# Questions for a nanobody facing stringent starvation protein A

The target is stringent starvation protein A (a glutathione S-transferase family protein) from Profftella.

Target sequence: MMVLYSGTTCPFSQRCRLVLFEKGMDFEIRDIDLFNKPDNIFRMNPYGQVPILVERDLILYESNIINEYIDERFPYPQLMSSDPLMRARARLMLLNFEKEIFIHLYMLENERNKTSIKGYKRAREEIRDRLITLAPLFLKNKYMLGDEFSMLDVVIAPLLWRLDYYGINLSKSASPLIKYAERIFSRPSYMESLTPAEKIMRK

Starting nanobody, with both chains numbered sequentially as shown: QVQLQESGGGLVQAGGSLRLSCAASGNIFSKDAMGWYRQAPGKEREFVAGIEDGVTEFADSVKGRFTISRDNAKNTVYLQMNSLKPEDTAVYYCAALINVNLLSYWGQGTQVTVSS

Computed backbone of the complex, before any changes:
Amino acid sequence: MMVLYSGTTCPFSQRCRLVLFEKGMDFEIRDIDLFNKPDNIFRMNPYGQVPILVERDLILYESNIINEYIDERFPYPQLMSSDPLMRARARLMLLNFEKEIFIHLYMLENERNKTSIKGYKRAREEIRDRLITLAPLFLKNKYMLGDEFSMLDVVIAPLLWRLDYYGINLSKSASPLIKYAERIFSRPSYMESLTPAEKIMRK
Amino acid sequence: QVQLQESGGGLVQAGGSLRLSCAASGNIFSKDAMGWYRQAPGKEREFVAGIEDGVTEFADSVKGRFTISRDNAKNTVYLQMNSLKPEDTAVYYCAALINVNLLSYWGQGTQVTVSS
Repeated sequence: MMVLYSGTTCPFSQRCRLVLFEKGMDFEIRDIDLFNKPDNIFRMNPYGQVPILVERDLILYESNIINEYIDERFPYPQLMSSDPLMRARARLMLLNFEKEIFIHLYMLENERNKTSIKGYKRAREEIRDRLITLAPLFLKNKYMLGDEFSMLDVVIAPLLWRLDYYGINLSKSASPLIKYAERIFSRPSYMESLTPAEKIMRK
Repeated sequence: QVQLQESGGGLVQAGGSLRLSCAASGNIFSKDAMGWYRQAPGKEREFVAGIEDGVTEFADSVKGRFTISRDNAKNTVYLQMNSLKPEDTAVYYCAALINVNLLSYWGQGTQVTVSS
């Protein structure tokens, strides 16, 4: 039995919930209050962060590490290519998204109750500017890597869901990106991956 | 590494035309996405027009007035802006998204001012 320790509103935890629902797995979610974490979280992950996956003797943390393990262990539907060249390219794309987009998302999540108005505003602007460059990609592609839903879509979807919640405004001219987001959100697994608190983050 | 340089901005009367150029240096290929974005005073930066592998897209506010083209030999993207309106006044930015690694790059911007 897999157990996912998952933050109620954590976008990185939602990545893992989404993969588990896409795989149709039987798993247990243990919901974690991000503002009052139990002591066992720190024993499993010394950095005190969720998500955490536990399966028998295995304890994993870091959402992308967790999700790659799940995809390798349960290959249907496949979210990362089995071809070594395509897999390496996808890993590089995931790394670049972490460095260019999700570092700023981490800032937004850690500083939500802080008074650093400049830092928060800059993080929103950086995310917006990166997201709007993706719009032309979806003139020809259904998903990030083509016609098939993949790990690239998994990592970005929780952010796209939360844009209003973070005060990130995309103009109507970003229509291809908005339509792409709606395609992801229409997946049954995506809706199942949302907690009640997350469902109200998008209007 | 990719560097983008916009040119062709300026002052023009309503109803006039301008042609913006975005010269790219570095490794950009025809399958990489390139586009134009703009930011008016006090507003968020918004998508204007994009081109990827010959396929184009436009914001609703500029459809029928603007066109985008790409010269792969010169590694340059053009935005032809016709029937300009005062609400088209903005700093116009070129951006590229590299298909194989999903890194994006921005130019420094060029000012377009449309007087009534």

Every structure and every binding outcome discussed here is computed; nothing has been measured.

## 1. L97P + L102M

Q: I'm tempted to drop L97P + L102M, two swaps in the binder's CDR3, from the panel. Would that mean missing a better binder?

A: No, drop it; predicted binding falls a long way, and the starting design remains the best so far. Before the swaps, the binder's L97 sits against the target's L134 and L137, while L102 rests on the target's M93, F97 and M144. Afterwards the model can't place either new residue with confidence. Proline is smaller than leucine, so a likely cost is lost greasy contact at 97. Still, the swaps arrive together, and this candidate alone can't say which one hurts.

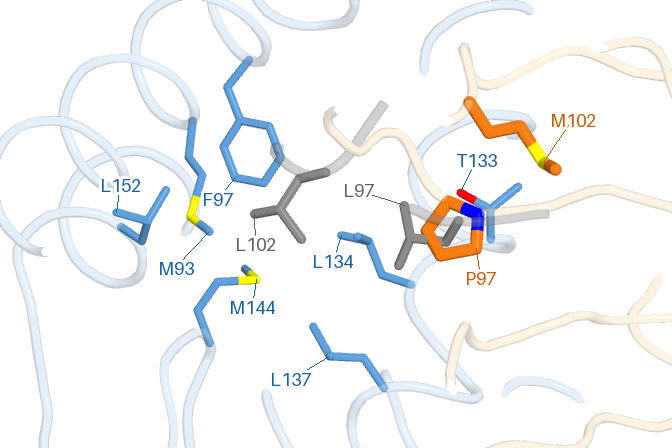
Close-up of L97P + L102M laid onto the earlier design's pose, with old side chains gray, new ones orange, and target residues including M93, F97, L134 and L137 blue. The close-ups each come from a single predicted structure, whose polar contacts are dashed; the text goes by what most predictions agree on, which may be fewer bonds.

## 2. V55L + E57D

Q: Does the V55L + E57D variant, with both swaps in CDR2, still hold onto the target as well as before?

A: Yes, and better, according to the prediction, so it becomes the best design so far. The contacts barely move. V55 touches the target's L139 and K140, and so does L55; E57 touches L139, and so does the shorter acid D57. Elsewhere, the binder's F47 picks up contact with the target's P136. That is too little to explain the gain, and the two swaps share the credit.

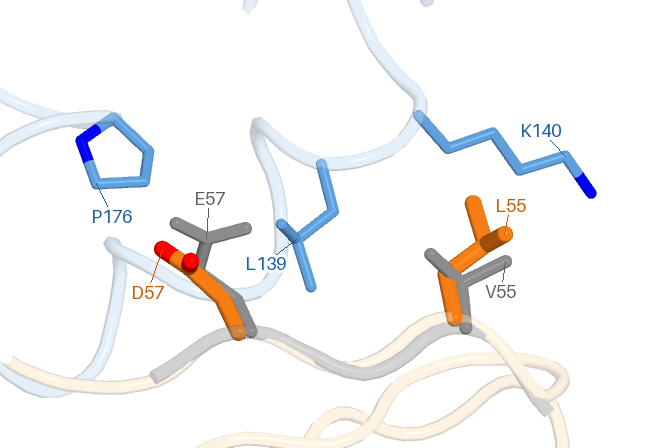
Close-up of V55L + E57D beside the target's L139, K140 and P176.

## 3. N101M + S104W

Q: Characterise the binding outcome of N101M + S104W, a pair of CDR3 swaps.

A: Badly impaired binding, by prediction; the best design so far stays as it is. N101 starts out packed on the target's L92, with a backbone hydrogen bond to N96. M101 keeps that bond but loses L92. S104 touches only the target's T133, whereas W104 reaches F97, E100, I101, R130 and T133, and its side chain bonds to the backbone of R130. Yet the whole pose shifts, and the binder's A33 and F47 both lose the target's P136. A plausible reading is that tryptophan is too bulky for serine's place, though N101M may share the blame. A longer list of contacts at one residue doesn't guarantee a better interface.

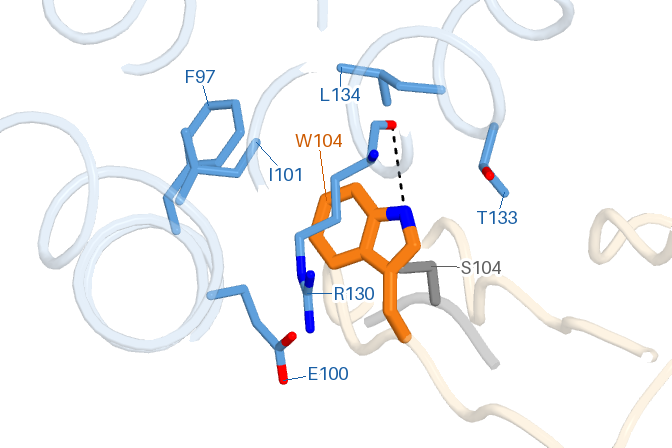
Close-up of S104W near the target's F97, E100, I101, R130 and T133.

## 4. L55E

Q: Does the L55E variant, a single swap in CDR2, represent an improvement in binding to the target?

A: No, a regression is predicted, and L55 stays. That leucine packs on the target's L139 and K140. E55 keeps K140 but gives up L139, and the binder's F47 loses the target's P136. Glutamate's charge probably sits poorly beside a greasy leucine, and being near the positive K140 doesn't appear to make up for it.

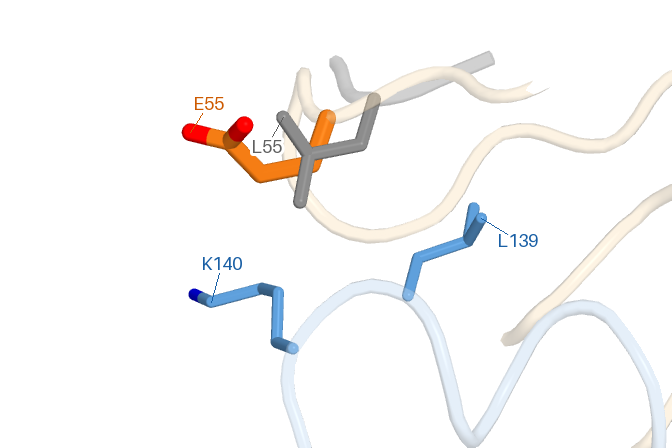
Close-up of L55E beside the target's L139 and K140.

## 5. V100A

Q: Would you be able to tell me whether V100A, in CDR3, damages the interface between this binder and the target?

A: No, binding likely holds at about the same level, so the swap isn't carried forward. V100 only grazes the target's M93, and A100 does the same. The binder's S104 gains hydrogen bonds to the target's R130, from both its backbone and its side chain, with no visible payoff in the prediction. The likely reason for the calm is simple: a side chain that makes little contact has little to lose when trimmed.

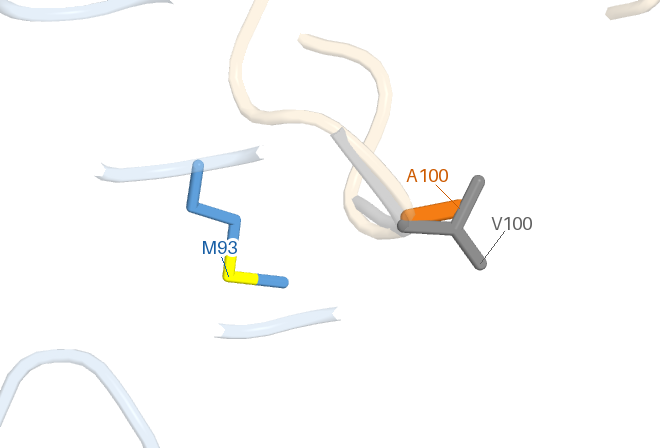
Close-up of V100A near the target's M93.

## 6. L55G

Q: With L55G, which removes the side chain at this CDR2 position, is binding to the target tightened or loosened?

A: Seemingly neither; predicted binding is about the same, and the best design so far keeps L55. The leucine's packing on the target's L139 and K140 shrinks to a light touch. The binder's E52 also lets go of the target's L137, while E46 gains S173 and the side chain of S104 gains a hydrogen bond to R130. Set beside L55E, this suggests that the charge hurts here more than the missing bulk does.

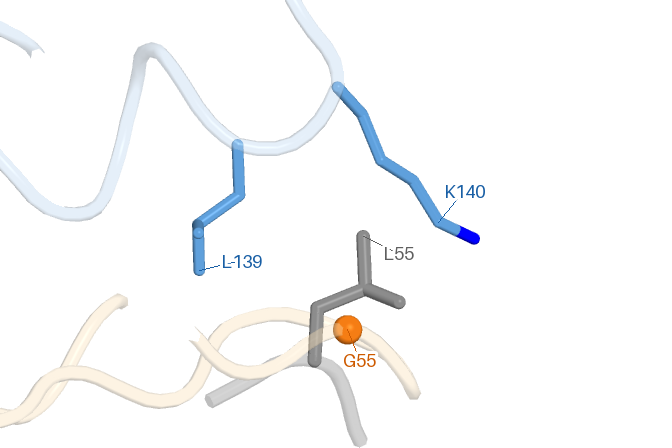
Close-up of L55G beside the target's L139 and K140.

## 7. G50R + S104A

Q: I'm tempted to drop G50R + S104A, one swap in CDR2 and one in CDR3, from the panel. Would that mean missing a better binder?

A: No, drop it; predicted binding is far weaker, and the best design so far is unchanged. G50 lightly touches the target's P136 and L139, and S104 packs on T133. With both swaps made, neither new residue can be placed with confidence. Arginine is large and charged, so it may well be unwelcome where glycine sits against greasy residues. That remains a suspicion, because S104A comes along with it.

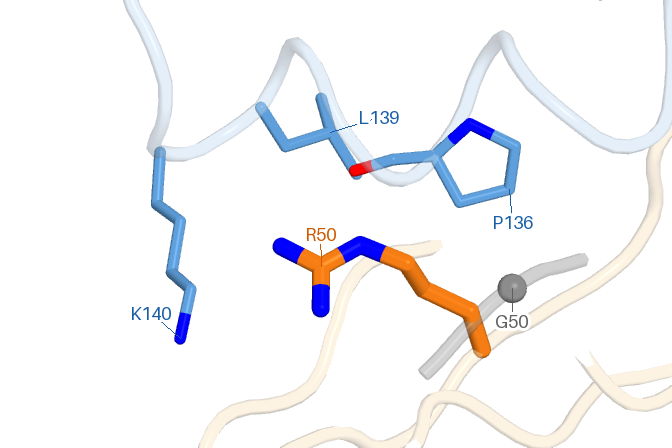
Close-up of G50R near the target's P136, L139 and K140.

## 8. D57F + V100A

Q: Does the D57F + V100A variant, with swaps in CDR2 and CDR3, still hold onto the target as well as before?

A: Yes, about as well, the model suggests, so nothing is carried forward. D57 packs on the target's L139; F57 keeps that and adds P176. A100 grazes M93, just as V100 does. Meanwhile, the binder's E52 and L97 each lose the target's L137, and L55 loses L139. Perhaps the phenylalanine's new contact is offset by these losses nearby.

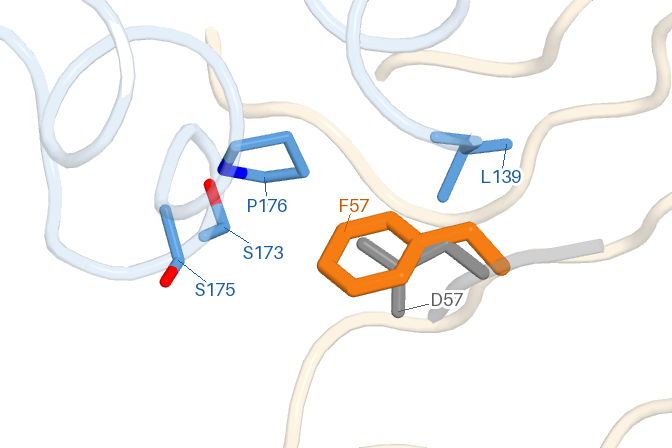
Close-up of D57F near the target's L139, S173, S175 and P176.

## 9. N99D

Q: Characterise the binding outcome of N99D, a CDR3 swap that adds a negative charge.

A: Essentially unchanged binding, as predicted, and N99 stays in the best design so far. It brushes the target's M93 and L137; D99 brushes only M93. The target's R130 gains two hydrogen bonds, one from the backbone of the binder's L102 and one from the side chain of S104, but the prediction shows no clear benefit. The position seems too lightly engaged for the added charge to matter much.

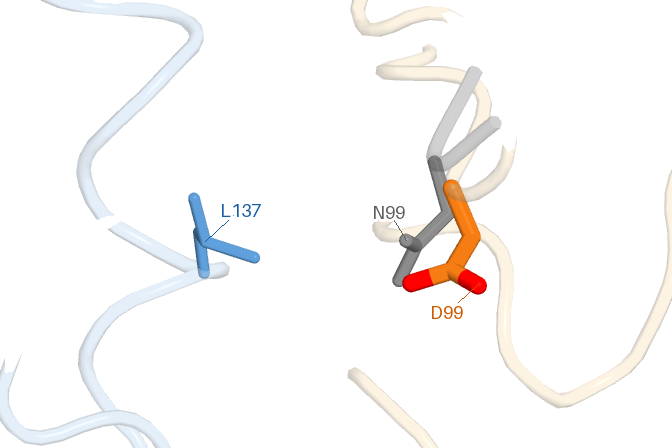
Close-up of N99D near the target's L137.

## 10. N101E

Q: Does the N101E variant, again in CDR3, represent an improvement in binding to the target?

A: No; predicted binding is neither better nor worse, and the best design so far keeps N101. The asparagine packs on the target's L92 and makes a backbone hydrogen bond to N96. E101 loses L92 but retains the bond, and the backbone of the binder's R45 gains one to the target's R128. Since the bond to N96 comes from the binder's backbone, it doesn't rely on the side chain at 101, which may be why the swap is tolerated.

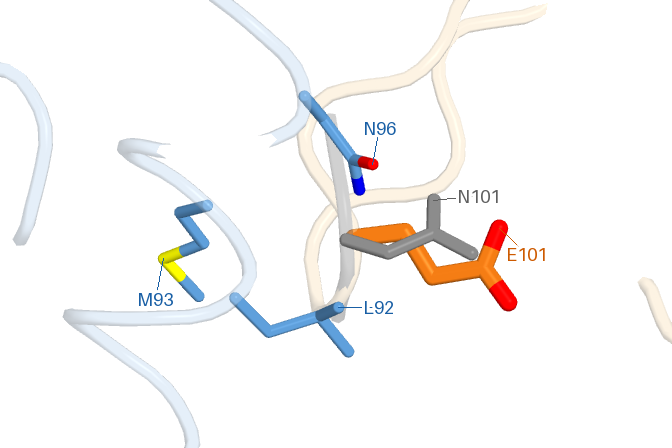
Close-up of N101E near the target's L92, M93 and N96.

## 11. S104T

Q: Would you be able to tell me whether S104T, a small enlargement in CDR3, damages the interface between this binder and the target?

A: Yes, binding likely suffers, and S104 stays. The contacts alone would suggest otherwise. S104 packs on the target's T133; T104 does too, and adds a side-chain hydrogen bond to it. The side chain of the binder's E52 also gains a bond to the backbone of L137. The extra contacts don't explain the loss. Threonine is slightly larger than serine, so crowding is a possible cause.

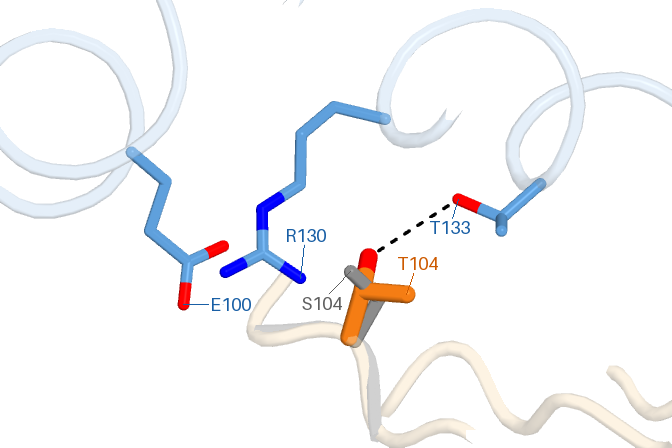
Close-up of S104T near the target's E100, R130 and T133.

## 12. L97G

Q: With L97G, a CDR3 swap that leaves no side chain, is binding to the target tightened or loosened?

A: Loosened, and by a large margin, in the prediction; the best design so far keeps L97. That leucine packs on the target's L134 and L137, while G97 can't be placed with confidence. Greasy bulk against two greasy leucines is probably what goes missing. This time the swap stands alone, so the predicted loss belongs to position 97.

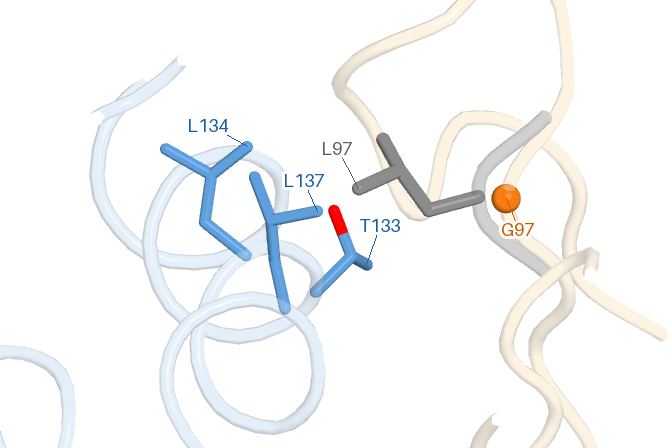
Close-up of L97G laid onto the earlier design's pose, near the target's T133, L134 and L137.

## 13. L102M

Q: I'm tempted to drop L102M, a CDR3 swap of one greasy residue for another, from the panel. Would that mean missing a better binder?

A: Yes, keep it; it is predicted to bind better and becomes the best design so far. L102 packs on the target's M93, F97 and L152. M102 holds M93 and F97, trades L152 for L137, and makes a backbone hydrogen bond to R130. Methionine is greasy too, so it plausibly suits the same surface. The first candidate pairs this swap with L97P and fares far worse, which makes P97 the likelier culprit there.

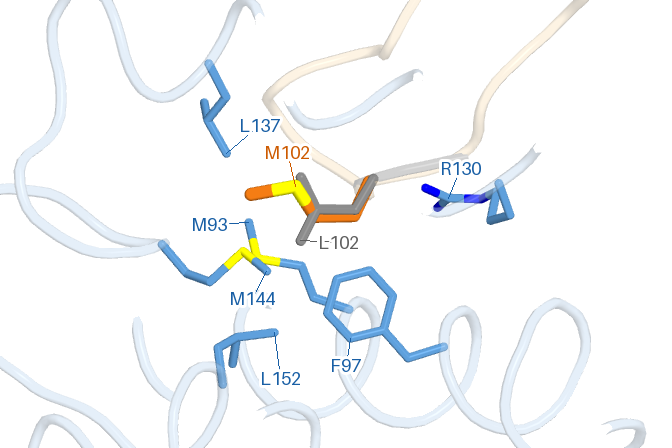
Close-up of L102M near the target's M93, F97, R130, L137, M144 and L152.

## 14. I51Y + A59L

Q: Does the I51Y + A59L variant, with two larger side chains in CDR2, still hold onto the target as well as before?

A: Yes, just about as well, by prediction, so the best design so far stands. I51 skims the target's P136 and L139, and Y51 does likewise. A59 packs on S173, and so does L59. The added size brings no new target contacts, which fits the flat result.

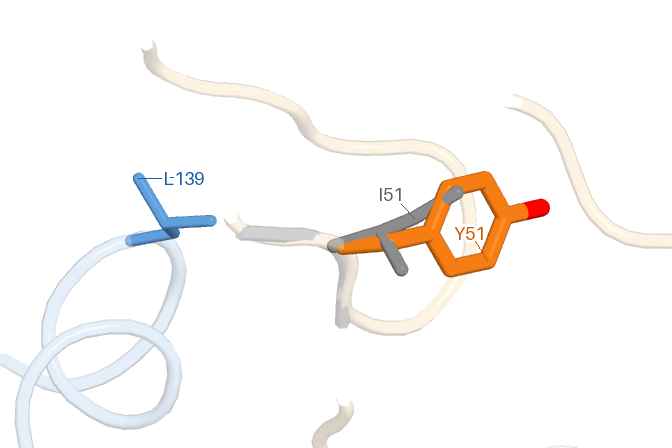
Close-up of I51Y near the target's L139.

## 15. D57E + L103M

Q: Characterise the binding outcome of D57E + L103M, one swap in CDR2 and one in CDR3.

A: Impaired binding, the model predicts, and neither swap is kept. D57 packs on the target's L139; E57 does as well, and adds P176. L103 packs on N96 and E100, and M103 matches it. Nothing in these contacts accounts for the decline, and the pair can't be untangled.

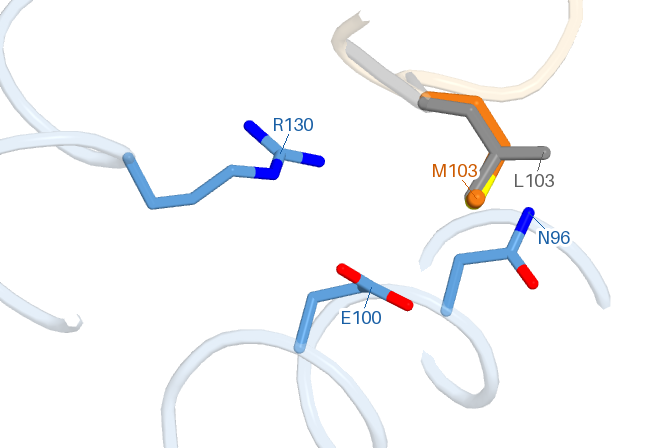
Close-up of L103M near the target's N96, E100 and R130.

## 16. E52I + S104A

Q: Does the E52I + S104A variant, joining a CDR2 swap to a CDR3 swap, represent an improvement in binding to the target?

A: Yes, a predicted improvement, and it becomes the best design so far. E52 packs only on the target's L137, whereas I52 covers L137, L139 and K140. S104 packs on R130 and T133 with a side-chain hydrogen bond to R130; A104 keeps the packing and gives up the bond. A greasy isoleucine likely suits the leucines better than a charged glutamate, but the two swaps share the credit.

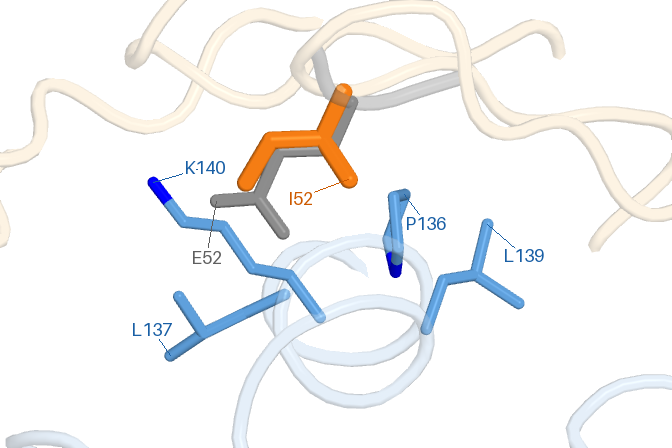
Close-up of E52I near the target's P136, L137, L139 and K140.

## What this target wants from a binder

The overall best is this last candidate, which carries V55L, E57D, L102M, E52I and S104A and is predicted to bind far better than the starting design.

Final design: QVQLQESGGGLVQAGGSLRLSCAASGNIFSKDAMGWYRQAPGKEREFVAGIIDGLTDFADSVKGRFTISRDNAKNTVYLQMNSLKPEDTAVYYCAALINVNMLAYWGQGTQVTVSS

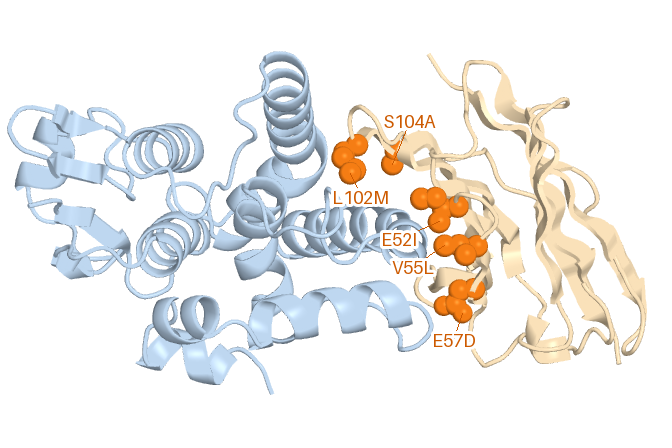
The whole final complex, with the target pale blue, the binder pale orange, and the side chains that differ from the start shown as orange spheres.

So what do the predictions favor? First, greasy side chains in CDR3. L97, against the target's L134 and L137, looks hardest to replace: glycine alone costs a great deal, and proline does too in a pair. At 102, methionine is favored over leucine, facing M93, F97 and L137.

In CDR2, isoleucine at 52 covers L137, L139 and K140, though its benefit is seen only alongside S104A. At 55, leucine serves well and glycine is tolerated, but glutamate is best avoided. At 57, aspartate is a sound choice; the results for phenylalanine and glutamate are blurred by partner swaps.

Position 104 seems to prefer something small. Threonine lowers predicted binding by itself, and tryptophan does so in a pair. Alanine appears in one strong candidate and one poor one, and the poor one also carries G50R, so a large charged residue at 50 is a risk to avoid.

Some positions are forgiving: 99 accepts aspartate, 100 accepts alanine, and 101 accepts glutamate while its backbone still bonds to N96.

Around these sit contacts that no swap tests directly. The binder's E44 pairs with the target's R128, and D53 with K140, so opposite charges suit those places. The side chain of Y37 bonds to the backbone of I132, F47 packs on A135, P136 and S173, and W106 packs on D129, I132 and T133. Keeping them is the cautious choice.